The starting design is a 116-residue nanobody set against the strands and neighbouring loops of its target, an ABC transporter permease.

Target: MPRTLADIKRALDSNLGKRLMLKANGGRRKTIERSGVLAETYPSVFVIELDQEENAFERVSYSYADILTETVQITFYEDTSGSIALS

Starting nanobody: EVQLQASGGGLVQAGGSLRLSCAASRSISSLFYMGWYRQAPGKQRELVASIIRSGRTMYPDSVKGRFAISRDNAENTVYLQMNSLKPEDTAVYYCNTYLSGGEDFWGQGTQVTVSS

Structure prediction before any mutation:
């Protein structure tokens, strides 16, 4: 089944507040891999609060199109057999 | 390693309230994430509340406005306040945390039963 932006948003809405692994293309130099929590979903973007190695808070946001194009890949930790492969 | 102990479950009538507690073996101020999950017989485990170190709380639509997660660093405990309970909230409730980049840790469950 082809994935749509609506399907991706629905899947993320269902996983609000869950732990995830973020894999994002950091440009020509390297891929960024970070863990965090899905903190917010909006009509066109979602927000991740990244796990902190220090006492700082770091938030990143992406569009649902970034998942569709595989610029950003999201894997939820707890859903191993029914994992949402958003890449 | 983190040990978690969930407690406070019981039998309550529909429309009632209940507060669950999750005590942690290490300081909760050092934990990035604490979550409450529930599992009813024959169903998948589902998240019902989470809180992160920044203080942000997150809830699925099924419980939003009825459940509230909070933490008490002095008592080293995370709470789940459940209001306006419905029979469909009947489940075993578990608390969960994880260490950055590491494993999940789960408490033993506490049974919540909501009668009509």
């Amino acid at each position: 089944m082809p994935r749509t932006l609506a399907d991706i948003k629905r899947a993320l809405d269902s996983n609000l507040g869950k732990r995830l692994m973020l894999k994002a293309n950091g440009g020509r130099r390297k891929t960024i891999e970070r863990s965090g929590v899905l903190a917010e979903t909006y009509p066109s973007v979602f927000v991740i609060e990244l796990d902190q190695e220090e006492n700082a808070f770091e938030r990143v946001s992406y569009s649902y199109a970034d998942i569709l194009t595989e610029t950003v890949q999201i894997t939820f930790y707890e859903d191993t057999s029914g994992s949402i492969a958003l890449s | 390693e983190v040990q978690l102990q969930a407690s406070g479950g019981g039998l309550v009538q529909a429309g009632g309230s209940l507060r669950l507690s999750c005590a942690a073996s290490r300081s909760i101020s050092s934990l990035f994430y604490m979550g409450w999950y529930r599992q009813a017989p024959g169903k998948q485990r589902e998240l019902v509340a989470s809180i992160i170190r920044s203080g942000r709380t997150m809830y699925p639509d099924s419980v939003k406005g009825r459940f509230a997660i909070s933490r008490d660093n002095a008592e080293n405990t995370v709470y789940l306040q459940m209001n306006s309970l419905k029979p469909e909230d009947t489940a075993v409730y578990y608390c969960n945390t994880y260490l950055s980049g590491g494993e999940d840790f789960w408490g033993q469950g506490t049974q919540v039963t909501v009668s009509s």

Numbering runs sequentially along each chain, not by an antibody scheme. The binder's Phe32 and Tyr33 (CDR1) and Ile52 and Met58 (CDR2) gather around target Val37, while its Tyr98 and Asp104 (CDR3) hold target Arg19. Every structure and outcome here is computed, not measured.

## Candidate 1

Problem: Is binding weaker or stronger with the binder swaps Phe32 to Leu, Tyr98 to Phe and Gly102 to Glu?

Solution: Stronger, in the prediction, making this the incumbent, the best design so far. The pose shifts, and Leu32 reaches target Glu49, Leu50 and Phe57. Lacking a hydroxyl, Phe98 loses the hydrogen bond to target Asp51 but lies along Ser35, Gly36 and Val37. Glu102 gives up a backbone bond to target Arg19. Better packing may outweigh the lost bonds.

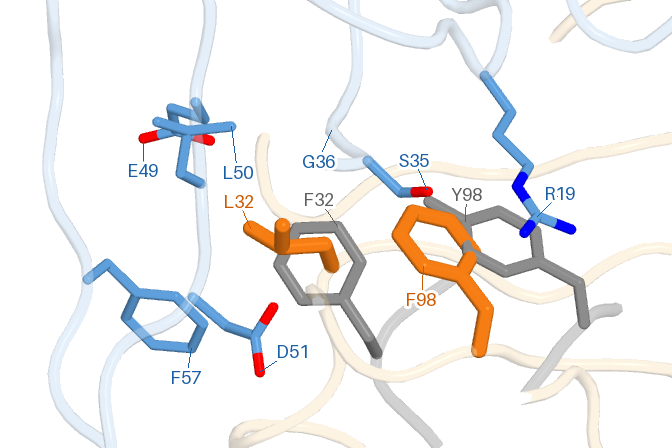
Phe32 to Leu and Tyr98 to Phe (old gray, new orange) near target Arg19, Glu49 and Asp51 (blue). Throughout, dashed lines are the polar contacts of just the one model drawn; a bond that most other predictions lack is treated as absent in the text.

## Candidate 2

Problem: Would Ser30 to Val and Asp104 to Glu make binding worse or better?

Solution: Far worse, as modelled, with no reliable pose. In the incumbent, Ser30 touches target Asn55 and Asp104 pairs with target Arg19. Glutamate keeps the charge, so its length or valine's branching may be responsible.

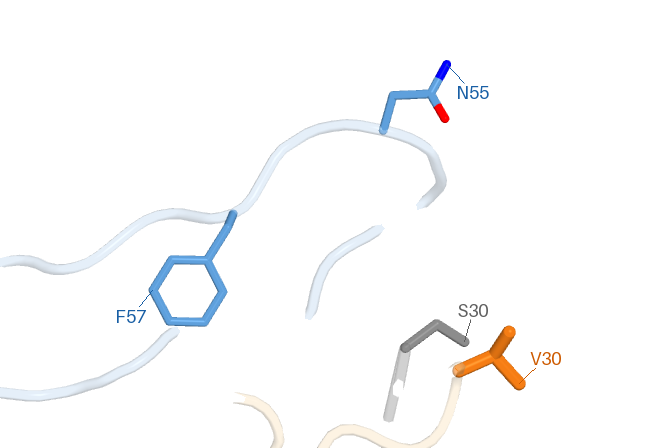
Ser30 to Val, with target Asn55 and Phe57.

## Candidate 3

Problem: With Ser30 to Thr, Arg53 to His and Ser100 to Trp, does the binder become less sticky?

Solution: Yes, it is predicted to be less sticky. Thr30 still touches target Asn55, but His53 loses the salt bridge to target Glu49. Trp100 trades serine's side-chain hydrogen bonding for packing against target Asp51, Gln52 and Glu53, a polar stretch that may suit a large ring poorly.

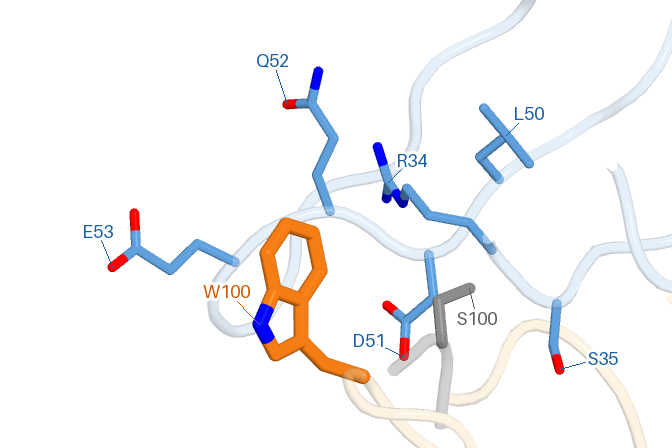
Ser100 to Trp, with target Ser35, Asp51, Gln52 and Glu53.

## Candidate 4

Problem: Does a candidate with Tyr33 to Trp and Gly101 to Arg outperform the incumbent?

Solution: It does in the model, and both swaps stay. Gly101 has no lasting partner, whereas Arg101, in a shifted pose, lies against target Met21, forms a salt bridge with Glu33 and bonds through its backbone to Ser35 and Asp51. Trp33 keeps the contact with target Val37. Arginine's reach and charge plausibly help, though the swaps are not tested separately.

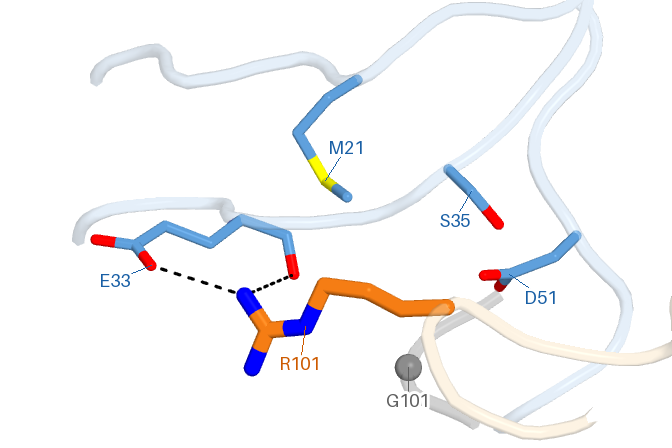
Gly101 to Arg, with target Met21, Glu33, Ser35 and Asp51.

## Candidate 5

Problem: Are Leu31 to Phe, Arg53 to Ala and Asp104 to Glu an improvement?

Solution: No, they are a large predicted step backward. Position 31 makes no stable contact either way, Ala53 loses target Phe57, and Glu104 keeps the bridge to target Arg19. Binder Leu47, Phe98 and Arg101 also shed contacts, but no single loss clearly explains the drop.

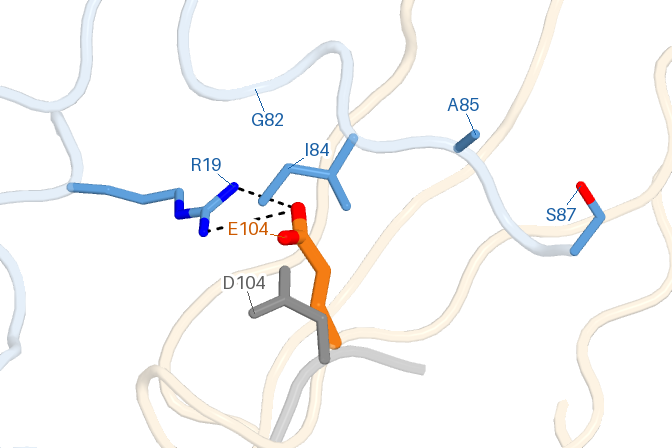
Asp104 to Glu, with target Arg19 and Ile84.

## Candidate 6

Problem: Weaker or stronger with Leu32 to His, Ser50 to Ala and Phe98 to Asn?

Solution: Much weaker by prediction, with no dependable pose. Ser50 only grazes target Gly17, while Leu32 and Phe98 between them cover target Gly36 and Val37. Polar replacements probably suit that nonpolar patch badly.

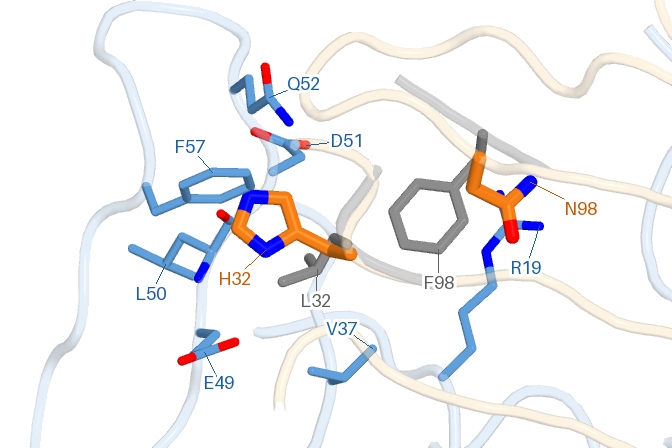
Leu32 to His and Phe98 to Asn, laid onto the earlier pose near target Arg19, Val37 and Glu49.

## Candidate 7

Problem: Would Arg56 to Trp and Arg101 to Glu make binding worse or better?

Solution: Far worse, the model suggests, and the placement is uncertain. In the incumbent, Arg56 rests on target Leu16 and Arg101 pairs with target Glu33. Reversing the charge at 101 could turn attraction into repulsion.

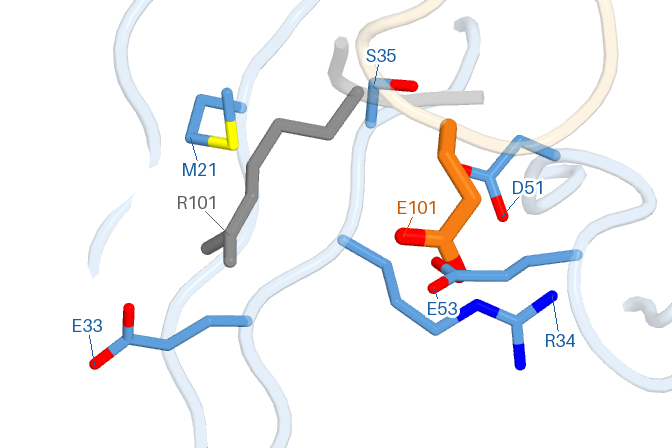
Arg101 to Glu, laid onto the earlier pose near target Met21 and Glu33.

## Candidate 8

Problem: Do Ser30 to Val and Phe98 to Ile make the binder less sticky?

Solution: Yes, much less in the prediction, which settles on no convincing pose. Ser30's backbone bonds to target Gln52 in the incumbent. Branched isoleucine may fail to replace Phe98's flat ring against target Arg19 and Gly36, though Val30 is also a suspect after candidate 2.

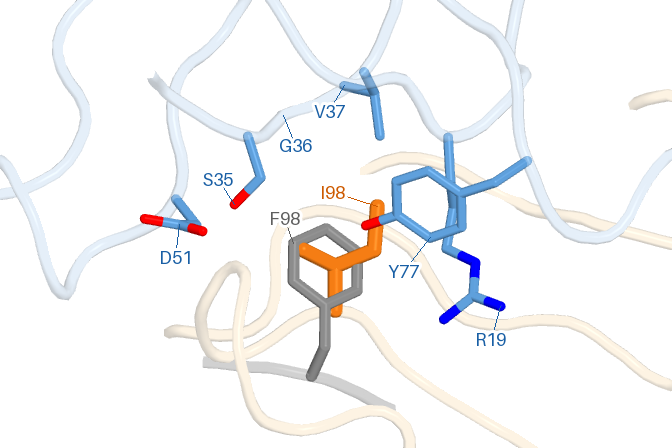
Phe98 to Ile, with target Arg19, Gly36 and Val37.

## Candidate 9

Problem: Does combining Leu32 to Ile, Ser50 to Thr and Phe98 to Thr outperform the incumbent?

Solution: No, it is computed to underperform badly, without a trustworthy pose. Each new side chain branches beside the backbone, which may spoil the fit around target Gly17, Gly36 and Val37. Thr98 also offers target Arg19 no ring.

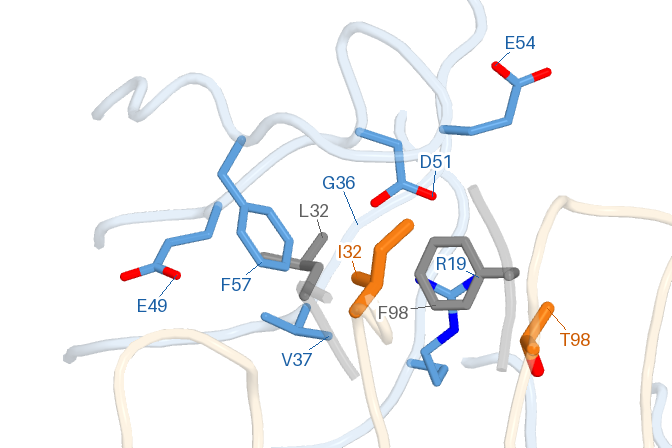
Leu32 to Ile and Phe98 to Thr, with target Arg19, Gly36 and Val37.

## Candidate 10

Problem: Are Arg53 to Ala, Arg56 to Ile and Ser100 to Asn an improvement?

Solution: No, predicted binding falls sharply. Ala53 lets go of target Phe57, Ile56 keeps target Leu16, and Asn100 moves from target Glu53 to Asp51. Next door, binder Arg101 loses target Met21 and its salt bridge to Glu33, possibly the greater cost.

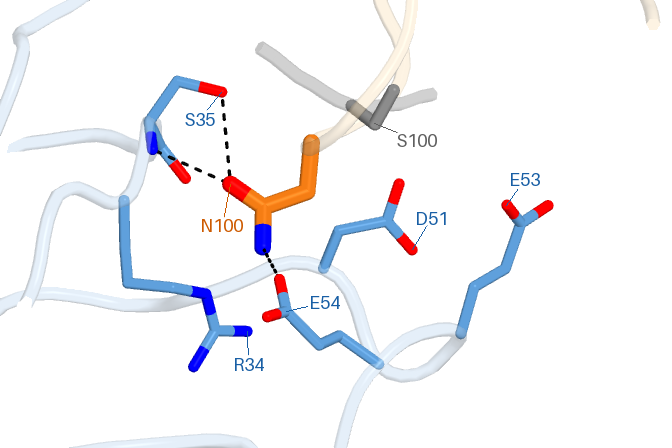
Ser100 to Asn, with target Ser35, Asp51 and Glu53.

## Candidate 11

Problem: Weaker or stronger with Ile52 to Leu, Ser54 to Val and Met58 to Tyr?

Solution: Stronger, as modelled, so these CDR2 swaps join the incumbent. Where Met58 touches target Lys18, Tyr58 spreads over Leu16, Gly17 and Ala39 and hydrogen-bonds to Ala39's backbone. A ring with a polar tip seems to suit this spot. Leu52 stays on target Val37, and Val54 has no regular partner. Binder Ser50 and Asn96 gain hydrogen bonds to target Gly17 and Arg19, respectively.

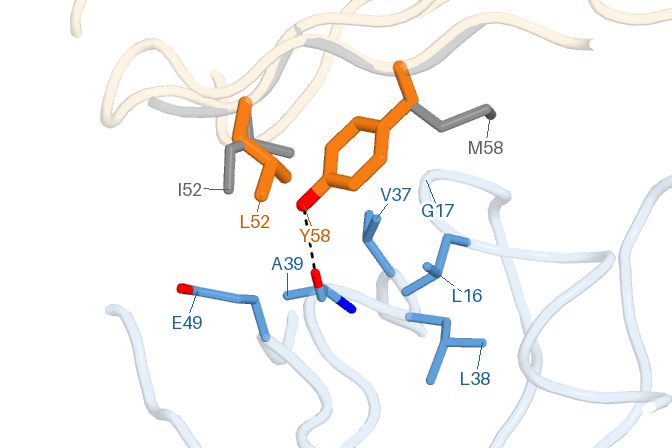
Met58 to Tyr and Ile52 to Leu near target Leu16, Val37 and Ala39, with the old binder laid onto the new pose.

## Candidate 12

Problem: Would Leu32 to Phe, Arg53 to Ser and Phe98 to Arg make binding worse or better?

Solution: Far worse, by prediction. The pose shifts, Phe32 leaves the target's Val37 patch for Gln52, and Ser53 loses target Phe57. Arg98 abandons target Ser35 through Val37 but stays beside Arg19, where like charges may be unfavorable.

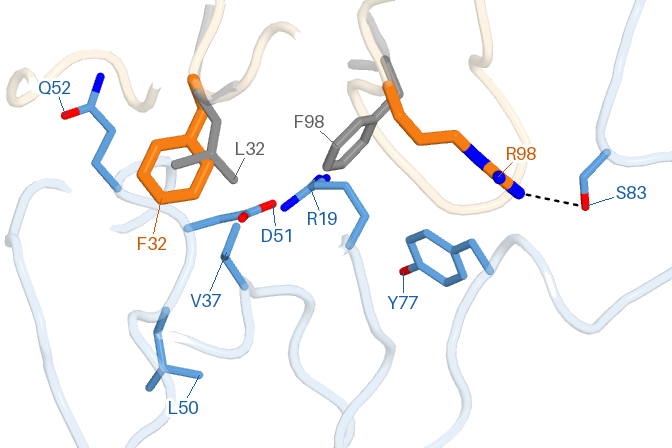
Phe98 to Arg and Leu32 to Phe near target Arg19, Gln52 and Tyr77, with the old binder laid onto the new pose.

## Candidate 13

Problem: With Tyr58 to Leu and Ser100 to Ile, is the binder less sticky?

Solution: Yes, it is expected to be far less sticky, and no clear pose emerges. Leucine cannot reproduce tyrosine's hydrogen bond to target Ala39. Isoleucine may also crowd target Ser35 and Asp51, which Ser100 merely brushes.

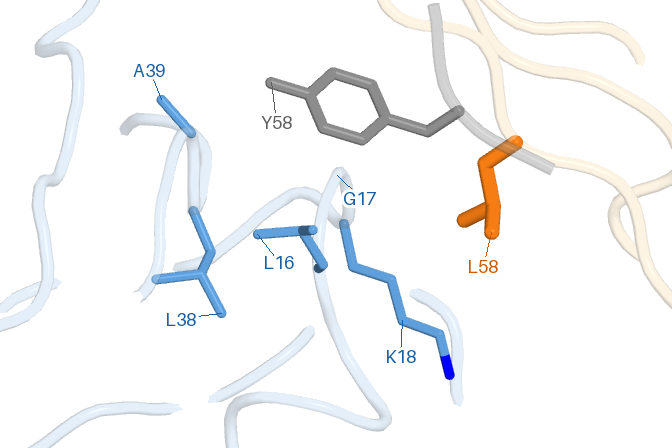
Tyr58 to Leu, with target Leu16, Gly17 and Ala39.

## Candidate 14

Problem: Does a candidate with Ser50 to Pro and Leu52 to Asn outperform the incumbent?

Solution: No, it falls far short in the model, which cannot place it reliably. Proline lacks the hydroxyl available for bonding to target Gly17 and may distort the binder's strand. Asparagine puts a polar group where Leu52 meets target Val37.

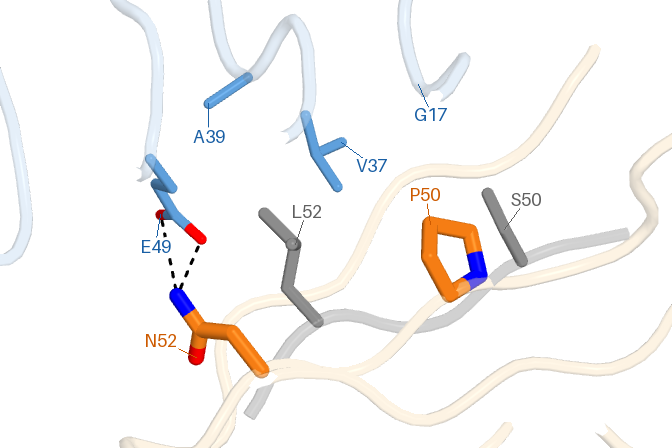
Leu52 to Asn and Ser50 to Pro, with target Gly17 and Val37.

## Candidate 15

Problem: Is reverting Leu32 to Phe, Phe98 to Tyr and Arg101 to Gly an improvement?

Solution: No, it is a large computed setback. In a shifted pose, Phe32 still packs broadly, while Tyr98 regains its bond to target Asp51 but leaves Ser35 through Val37. Gly101 loses all of arginine's contacts, which the restored bond apparently cannot offset.

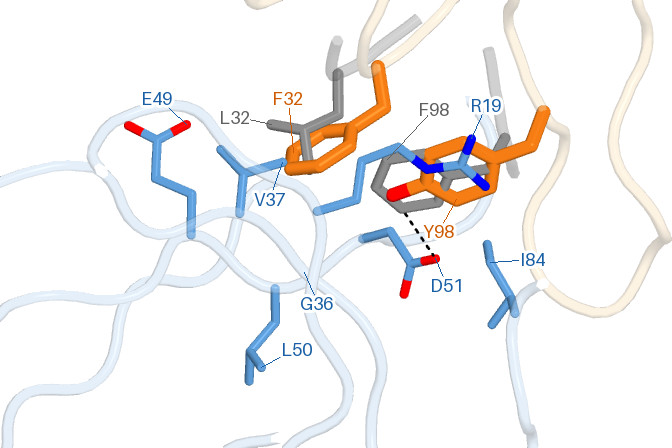
Leu32 to Phe and Phe98 to Tyr, with target Arg19, Val37 and Asp51.

## Candidate 16

Problem: Weaker or stronger with Ser30 to Asn and Phe98 to Pro?

Solution: Much weaker, as predicted, with the pose unresolved. Ser30 only skims target Gln52 and Phe57, so the likelier cause is proline, which removes the aromatic face from target Arg19 and constrains the CDR3 backbone.

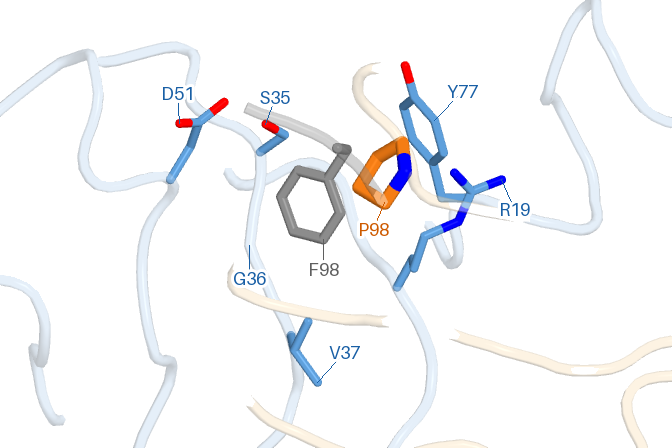
Phe98 to Pro, with target Arg19, Ser35, Gly36 and Val37.

## Candidate 17

Problem: Would Ser30 to Asp and Tyr58 to Trp make binding worse or better?

Solution: Worse, in the model. Asp30 remains peripheral. Trp58 leaves target Ala39, bonding to Ser14's backbone and lying along Asn15 through Lys18. The pose shifts and binder Asn96 loses its bond to target Arg19, perhaps the price of accommodating a larger ring.

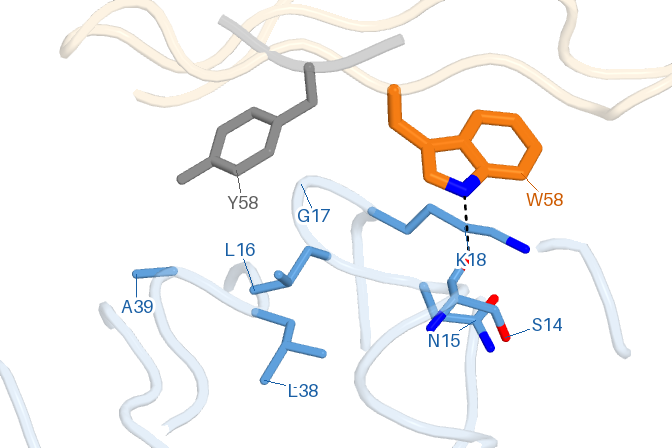
Tyr58 to Trp, with target Ser14, Leu16 and Ala39.

## What the target wants

The best design is candidate 11, which also carries the swaps of candidates 1 and 4. Its predicted binding is far better than the start's, with moderate confidence in the interface.

Final nanobody: EVQLQASGGGLVQAGGSLRLSCAASRSISSLLWMGWYRQAPGKQRELVASILRVGRTYYPDSVKGRFAISRDNAENTVYLQMNSLKPEDTAVYYCNTFLSREEDFWGQGTQVTVSS

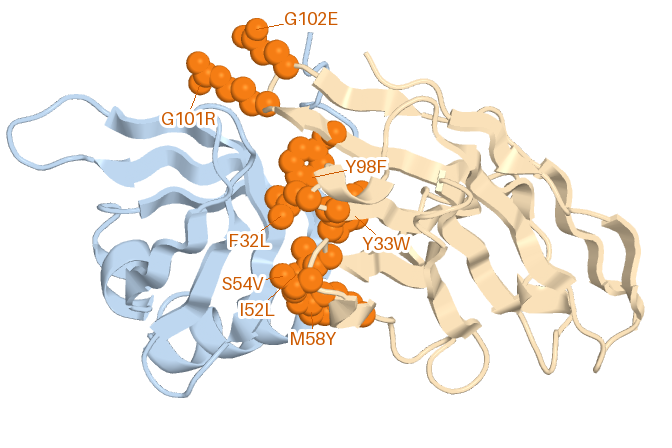
The final complex, with the target pale blue, the binder pale orange and side chains changed from the start as orange spheres.

The predictions favor hydrophobic cover for target Val37, supplied by binder Leu32, Trp33, Leu52 and Phe98. Around it they favor matched charges: binder Arg101 with target Glu33, binder Asp104 with target Arg19, and binder Arg56 with target Glu40. Hydroxyl-bearing Ser50 and Tyr58 bond to the target's backbone at Gly17 and Ala39.

Because the swaps come in groups, lessons about single positions remain inferences. Still, the predictions disfavor polar residues at binder positions 32 and 52, every tested alternative to Phe98 or Tyr58, lengthening Asp104, and giving up Arg53 or Arg101.